The target is a bacterial member of the alpha/beta hydrolase fold family. Its binding site is a group of helices and adjoining loops, where hydrophobic side chains lie among acidic ones.

Target sequence: METRSFIDAHGVEVFSNWWPTGSPTAIVVISHGASEHSGRYDRFAQALNNAGYAVIAIDHRGHGLTSAGADRAIMGAGGGQAVVDDLHELIGEARSSVGADLPVYLFGHSLGSLMALAYLIEHSEGLAGGILCGFAADLDGVADLGALLAGFDTPELRDESAAAILAANNAPFEPARTPYDWLSRDEAEVDLYAADPLCGDAHPLTFGYLIDVFDLVAPLVDRIADITCPVMVIAGGQDPAAGMGEFARIAAAALGRAGVVTDLTIYEDARHELLNEFNRDEVTADILEWLRLR

The starting design is an 88-residue minibinder that meets this site with its first and third helices: NRYIFIAERMQAFIDKLRKDADPEIREALDELDEEIEEYKEELEASGKPTPSEPDREELLRLLEKLLRILQEQFRRKYERERREERRR

In silico complex, binder last:
Amino acid sequence: METRSFIDAHGVEVFSNWWPTGSPTAIVVISHGASEHSGRYDRFAQALNNAGYAVIAIDHRGHGLTSAGADRAIMGAGGGQAVVDDLHELIGEARSSVGADLPVYLFGHSLGSLMALAYLIEHSEGLAGGILCGFAADLDGVADLGALLAGFDTPELRDESAAAILAANNAPFEPARTPYDWLSRDEAEVDLYAADPLCGDAHPLTFGYLIDVFDLVAPLVDRIADITCPVMVIAGGQDPAAGMGEFARIAAAALGRAGVVTDLTIYEDARHELLNEFNRDEVTADILEWLRLR
Amino acid sequence: NRYIFIAERMQAFIDKLRKDADPEIREALDELDEEIEEYKEELEASGKPTPSEPDREELLRLLEKLLRILQEQFRRKYERERREERRR
Repeated sequence: METRSFIDAHGVEVFSNWWPTGSPTAIVVISHGASEHSGRYDRFAQALNNAGYAVIAIDHRGHGLTSAGADRAIMGAGGGQAVVDDLHELIGEARSSVGADLPVYLFGHSLGSLMALAYLIEHSEGLAGGILCGFAADLDGVADLGALLAGFDTPELRDESAAAILAANNAPFEPARTPYDWLSRDEAEVDLYAADPLCGDAHPLTFGYLIDVFDLVAPLVDRIADITCPVMVIAGGQDPAAGMGEFARIAAAALGRAGVVTDLTIYEDARHELLNEFNRDEVTADILEWLRLR
Repeated sequence: NRYIFIAERMQAFIDKLRKDADPEIREALDELDEEIEEYKEELEASGKPTPSEPDREELLRLLEKLLRILQEQFRRKYERERREERRR
């Protein structure tokens, strides 16, 4: 694993973690979710490496090293489009560094799956496939939630913590052991998240961040038919952030109606972080099989 | 006061949720709607030119309650649909 960076069009230094492999057959790019970072994907990246994939994981604007020491996820200039443009620049660098003709797959988790969906709609012609994990928005209701959140787009609230939004996900698991029980049944994985100063309430998402991502995604829902690569959609059946898996079903149905080659799997007992669940080896194996069949 | 505007957006969202709510969710939405109305009245009565930190904390508490109700409504709808699928 090695850390790299580039300066984007808005002057933000965007960091990424790279897991090279000797003779890669493809590139997998990872788009992490809210209040986490690329370093949390090391186990998954090593499994992908062992299967012959080079792996790159972005630290999104406002997250990980790209947060530049801020205590919360600040979007910065360019809004949600800058998130897509940063992924696009990273994928270009991945091709230049690893192999210009290699297939590229984009994996997105949670909020990162919304960013991945936006990227797929604009750029899937250059991708061999996309994976939407823990898909965290009701595509049928994204405009209504966006309208609610838009009220928080003020100088005094925009950069304030939106931790209350994520805290609601813990309600089904109360009385809870931690504020993050909704992430996984594996308590050791939850404790690692809770102890990470770049995760959770130690580095919360902001209202402005959510607003900008929803402003990006809401108009793109009508353009799902622009996606030209296969898409895998996965979620946990006990994941409140994914509507107990229903948001993944809605997304897969929309993709299917639009003519996109689509595979859907709901892991009925799993919570939000499929790659950190008790059945994480099953999830990783299913992803590797899906990739192999491309 | 901008918090009154946000509270009104929360009430508009409640009105949309109420349309498909079962009686228990509807009762929770009605109770929350009343809490938000009281919050708006307190903000108006205060006459403060700028919202205070307690005003912000209460706004965020109300928002969290709304999101908890939304998730429970969706959870109940999903479980009902799964039960119906199994009966086929």

Every structure and every effect on binding described here is computed, not measured. Each round edits the working design, the best so far, and is compared with it.

## Round 1: position 2

Problem: What happens with leucine in place of Arg2, at the start of the binder's first helix?

Solution: The design comes out far behind in the prediction, and the edit is dropped. Arg2 rests against the target's Thr154, whereas the leucine variant cannot be placed on the target with confidence. A hydrophobic side chain may suit this polar loop poorly, though the lost contact alone hardly explains so large an effect.

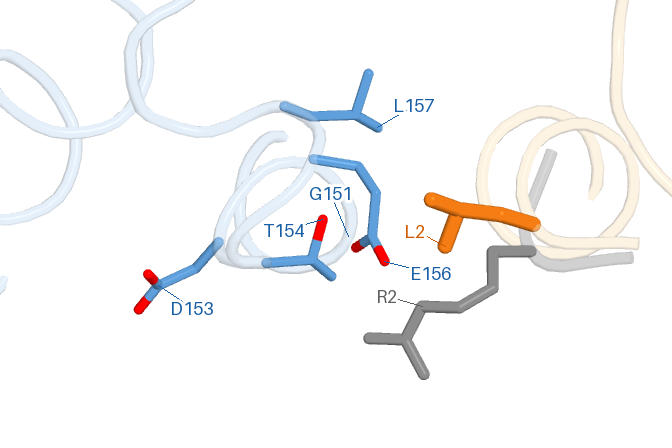
Leucine in place of binder Arg2 near target Thr154, Glu156 and Leu157, with the old side chain gray, the new one orange and the target's residues blue. The close-ups each come from a single predicted structure, whose polar contacts are dashed; only those that persist from model to model count as bonds in the text.

## Round 2: positions 68 and 74

Problem: How does the third helix fare with leucine in place of Arg68 and histidine in place of Phe74?

Solution: The pair is expected to hurt badly and is discarded. Leu68 still touches the target's Ala168 but gives up Ala171 and the salt bridge to Glu174. His74 keeps the target's Phe247 while losing Gly243 and Glu246. Both positions shed contacts, so this round cannot apportion the blame.

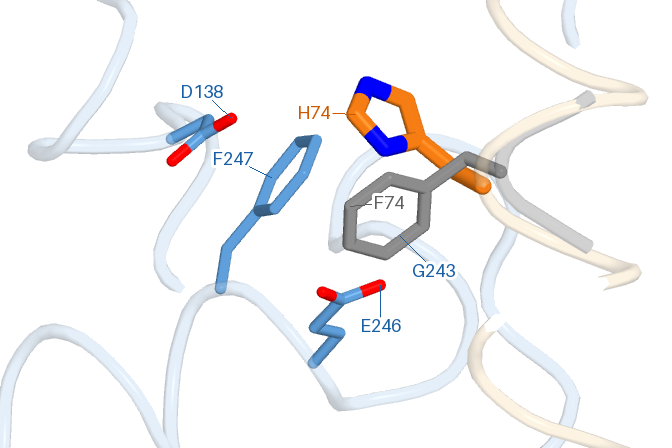
Histidine in place of binder Phe74, with target Asp138, Gly243, Glu246 and Phe247.

## Round 3: position 74

Problem: What does histidine in place of Phe74 do by itself?

Solution: The variant is predicted to bind more weakly, so Phe74 stays. Histidine reaches the target's Gly243 and Phe247 but not Glu246. Its smaller, more polar ring probably covers this patch less well than a phenyl ring.

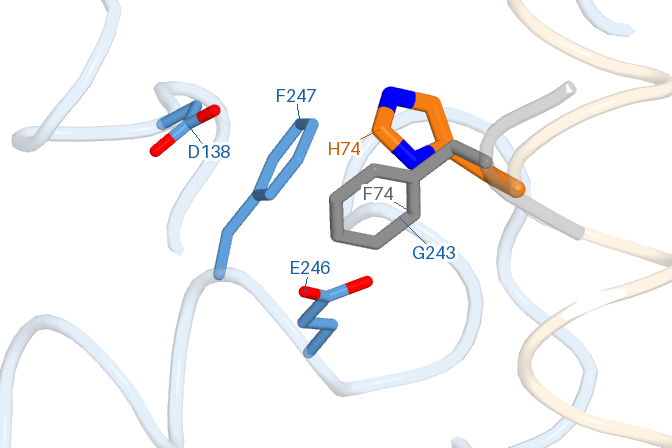
Histidine as the sole edit at binder position 74, beside target Gly243, Glu246 and Phe247.

## Round 4: position 64

Problem: What follows from lysine in place of Glu64, a charge reversal in the third helix?

Solution: Predicted binding is far weaker, and the edit is set aside. Glu64 only grazes the target's Ala164, Ala167 and Ala168, yet with lysine no reliable binding arrangement emerges. These light contacts do not explain the result.

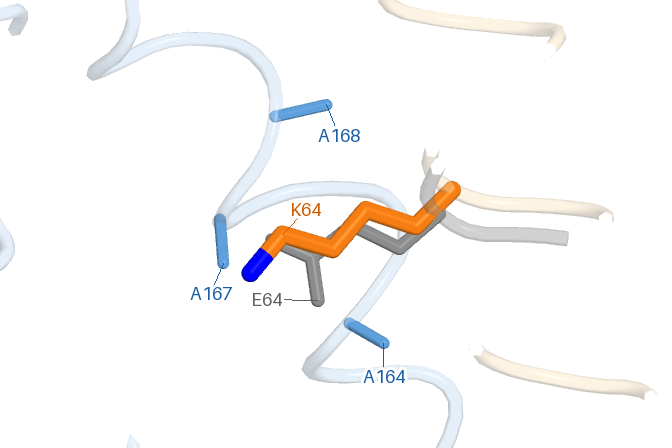
Lysine in place of binder Glu64, near target Ala164, Ala167 and Ala168.

## Round 5: positions 56 and 78

Problem: What is the effect of glutamine in place of Arg56 and methionine in place of Tyr78, both in the third helix?

Solution: This design falls far behind in the prediction and is not kept. Gln56 stays against the target's Leu157 but, being neutral, loses the salt bridge to Glu160. Met78 retains the target's Met244 and adds Glu246, while the binder's Phe74 slips off Gly243. The missing charge pair is a plausible cause, but it is not tested alone.

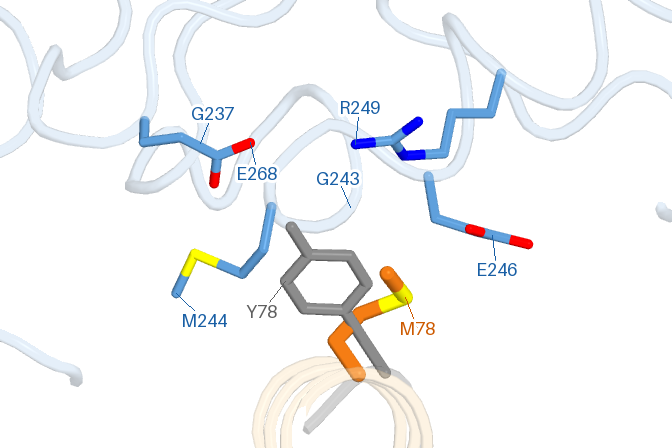
Methionine in place of binder Tyr78, with target Gly237, Met244, Glu246 and Glu268.

## Round 6: position 81

Problem: What happens with arginine in place of Glu81, a charge reversal late in the third helix?

Solution: The edit is expected to help, and it enters the working design. Glu81 sits close to the target's Glu246, negative against negative. Arg81 forms a salt bridge there instead and also lies against the target's Arg249. Turning repulsion into attraction appears to outweigh having another positive charge nearby.

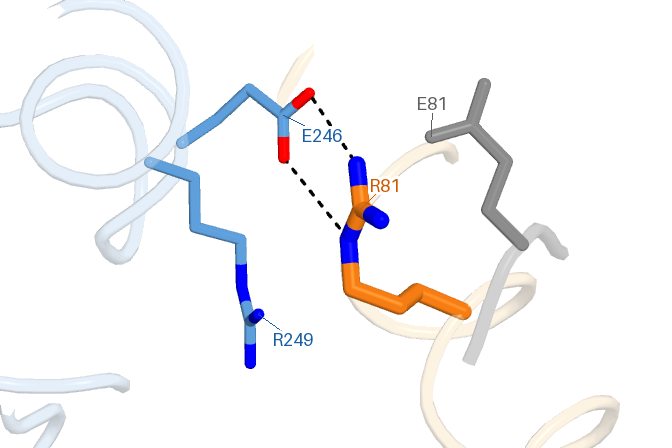
Arginine in place of binder Glu81, beside target Glu246 and Arg249.

## Round 7: positions 3, 64, 71 and 77

Problem: How does the binder fare with leucine in place of Tyr3, lysine in place of Glu64, phenylalanine in place of Gln71 and histidine in place of Lys77?

Solution: The combination is predicted to bind far more weakly, and none of it is kept. Beforehand, Tyr3 touches the target's Leu157, Glu64 meets Ala164 and Ala167, and Lys77 has no lasting partner. Gln71 lies against the target's Ala168 and Pro240 and hydrogen-bonds to Asn169, a bond a phenyl ring cannot make. Afterwards, the binder's placement is uncertain. Lys64 alone has that effect in round 4, so little can be inferred about the other edits.

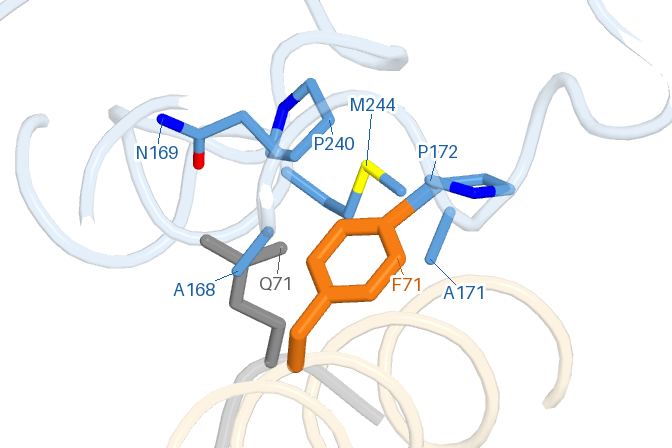
Phenylalanine in place of binder Gln71, near target Ala168, Asn169 and Pro240.

## Round 8: positions 13 and 78

Problem: What comes of histidine in place of Phe13, in the first helix, and leucine in place of Tyr78?

Solution: The prediction puts this variant far behind, and the working design stands. His13 keeps the target's Asp144 and Leu148 but loses Leu145. Leu78 merely brushes the target's Met244, without tyrosine's contact with Gly237 or its hydrogen bond to Glu268. The binder's Arg9, Lys16 and Gln71 also lose contacts, suggesting a looser fit along both helices.

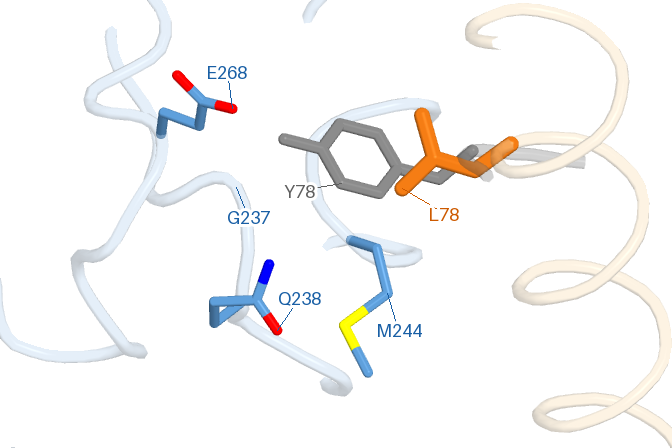
Leucine in place of binder Tyr78, with target Gly237, Met244 and Glu268.

## Round 9: position 68

Problem: What does valine in place of Arg68 do?

Solution: Predicted binding is essentially unchanged, and Arg68 stays. Valine still covers the target's Ala168 and Ala171, with no salt bridge to Glu174. That bridge therefore seems dispensable here. Covering the alanines may matter more, since leucine in round 2 misses Ala171, although a second edit clouds that comparison.

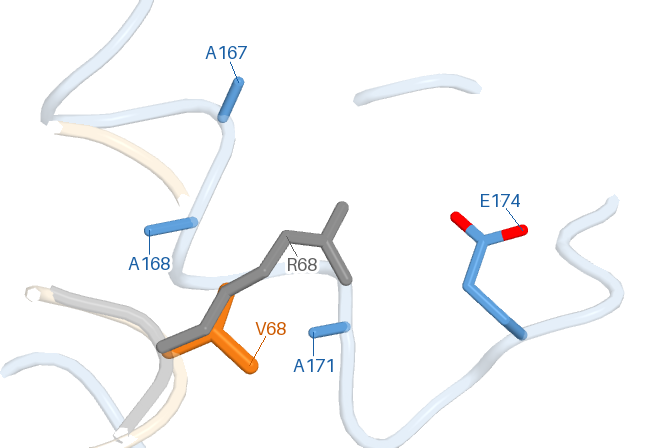
Valine in place of binder Arg68, beside target Ala168, Ala171 and Glu174.

## Round 10: positions 2, 3, 63 and 68

Problem: What happens with phenylalanine in place of Arg2, arginine in place of Tyr3, tryptophan in place of Leu63 and glutamate in place of Arg68?

Solution: The set is expected to hurt greatly and is dropped. The binder is modelled in a different orientation. Position 2 leaves the target's Thr154 and Glu156 for Gly243, Glu246 and Phe247, and position 63 leaves Phe152 and Phe207 for Leu148. Arg3 and Glu68 find no stable partners. Tryptophan may be too bulky for the leucine's spot, and Glu68 could repel the target's Glu174, but neither idea is tested separately.

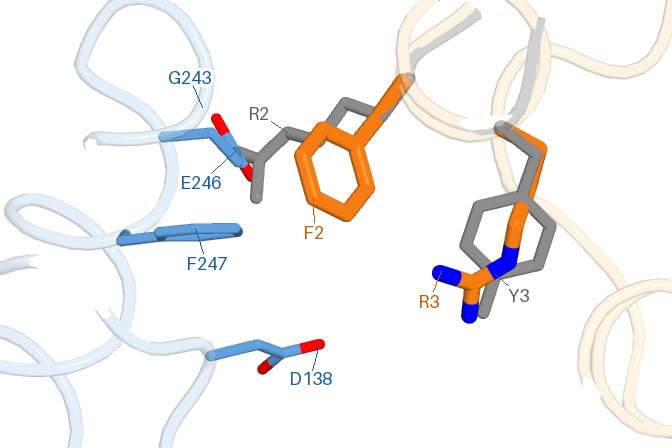
Phenylalanine in place of binder Arg2 and arginine in place of Tyr3, with the old binder laid onto the new pose, near target Gly243, Glu246 and Phe247.

## Round 11: positions 5 and 74

Problem: What is the effect of threonine in place of Phe5, in the first helix, and tryptophan in place of Phe74?

Solution: The design comes out ahead in the prediction, and both edits are carried forward. Position 5 makes no consistent target contact before or after. Trp74 keeps the target's Gly243, Glu246 and Phe247 and extends to Asp138 and Ile250. Broader coverage by the larger ring would fit the histidine result, though Thr5 may contribute too.

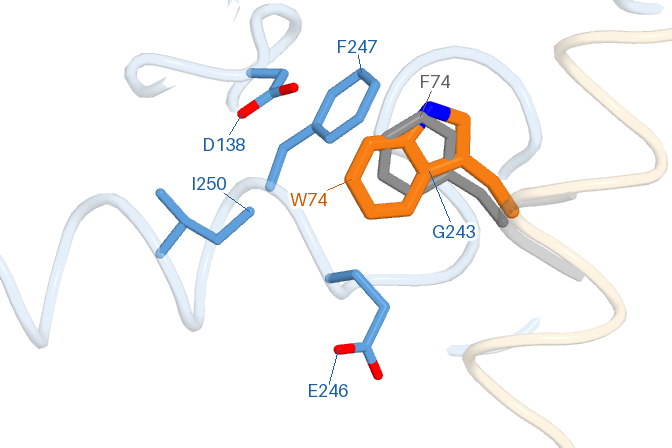
Tryptophan in place of binder Phe74, among target Asp138, Gly243, Glu246, Phe247 and Ile250.

## Round 12: positions 2 and 78

Problem: How does the design fare with glutamate in place of Arg2 and leucine in place of Tyr78?

Solution: It comes out about level in the prediction, and neither edit is adopted. Glu2 still touches the target's Thr154, but faces Glu156 with a like charge where arginine makes a salt bridge. Leu78 keeps the target's Met244 and loses Gly237 and Glu246. Position 2 thus seems to need a polar side chain more than a positive one. Leucine's acceptance at 78 casts suspicion on His13 in round 8, although the working design has since changed.

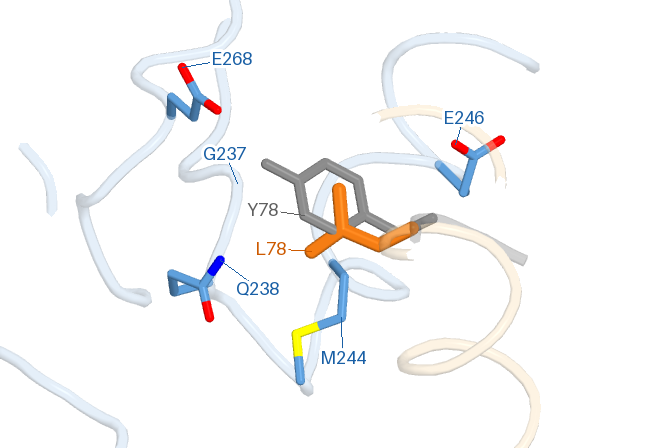
Leucine in place of binder Tyr78, near target Gly237, Met244 and Glu246.

## Round 13: positions 13, 16, 67 and 78

Problem: What follows from tyrosine in place of Phe13, alanine in place of Lys16, phenylalanine in place of Leu67 and lysine in place of Tyr78?

Solution: This variant is predicted to bind more tightly and becomes the working design. Tyr13 preserves the contacts with the target's Asp144, Leu145 and Leu148, while Ala16 gives up a salt bridge to Asp144. Phe67 keeps the target's Ile165 and trades Ala164 for Leu145 and Leu148. Lys78 stays against the target's Met244 and Glu246, hydrogen-bonds to the backbone of Gly237 and Met244, and forms a salt bridge with Glu268. Fuller hydrophobic packing and a well-partnered positive charge may both help, but the credit belongs to the set.

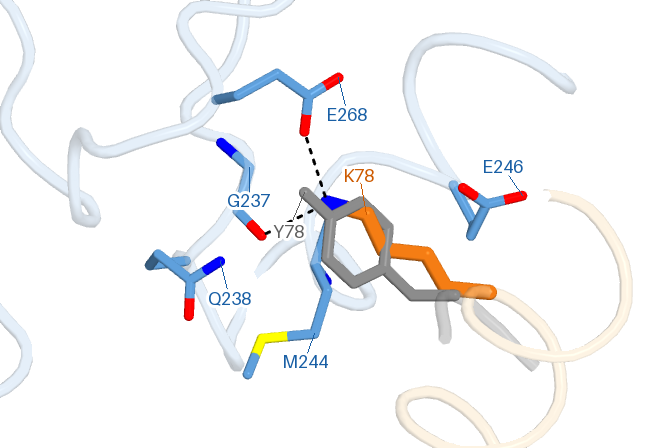
Lysine in place of binder Tyr78, with target Gly237, Met244, Glu246 and Glu268.

## Round 14: positions 64 and 78

Problem: What happens with glutamine in place of Glu64 and arginine in place of Lys78?

Solution: The prediction shows little difference, so the working design stays as it is. Gln64 keeps the target's Ala164 and Ala168 and adds a hydrogen bond to the Ala164 backbone. Arg78 retains the Glu268 salt bridge and the Gly237 hydrogen bond, while its other backbone bond moves from Met244 to Glu268. Either positive side chain seems to serve at 78, and position 64 apparently need not be acidic.

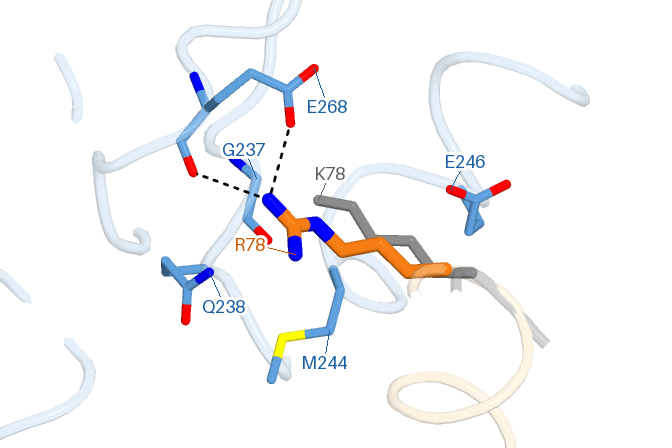
Arginine in place of binder Lys78, beside target Gly237, Met244, Glu246 and Glu268.

## What this target wants

The best design comes from round 13 and carries the edits Thr5, Tyr13, Ala16, Phe67, Trp74, Lys78 and Arg81. It is far ahead of the start in the prediction, with a confidently modelled interface.

Final sequence: NRYITIAERMQAYIDALRKDADPEIREALDELDEEIEEYKEELEASGKPTPSEPDREELLRLLEKLFRILQEQWRRKKERRRREERRR

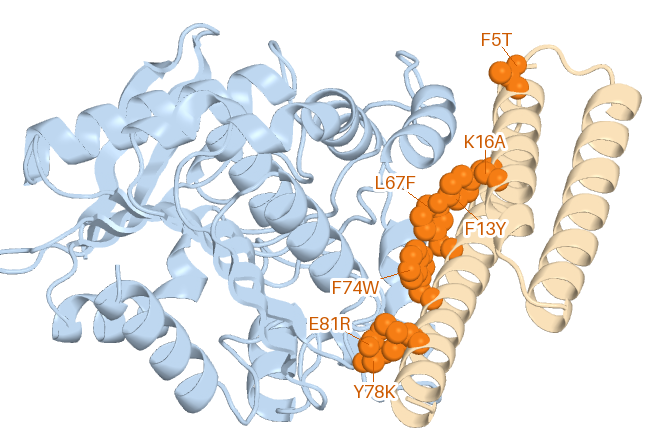
The final complex, with the target pale blue, the binder pale orange and the side chains that differ from the start as orange spheres.

The predictions favor a hydrophobic center, with the binder's Ile6, Met10, Tyr13, Leu60, Leu63 and Phe67 covering the target's Leu145, Leu148, Phe152, Ile165 and Phe207. They also favor a large aromatic ring at binder position 74, against the target's Phe247 and Ile250.

Around these patches, the favored design offers positive side chains at 56, 78 and 81 to the target's Glu160, Glu268 and Glu246, and its Gln71 hydrogen-bonds to the target's Asn169. Not every salt bridge appears necessary, as variants without those at binder positions 2, 16 and 68 hold up.

In the binder, the predictions argue against leucine at 2, lysine at 64, histidine at 74 and glutamate at 81. Histidine at 13, glutamine at 56 and tryptophan at 63 are also suspect, though each is seen only alongside other edits.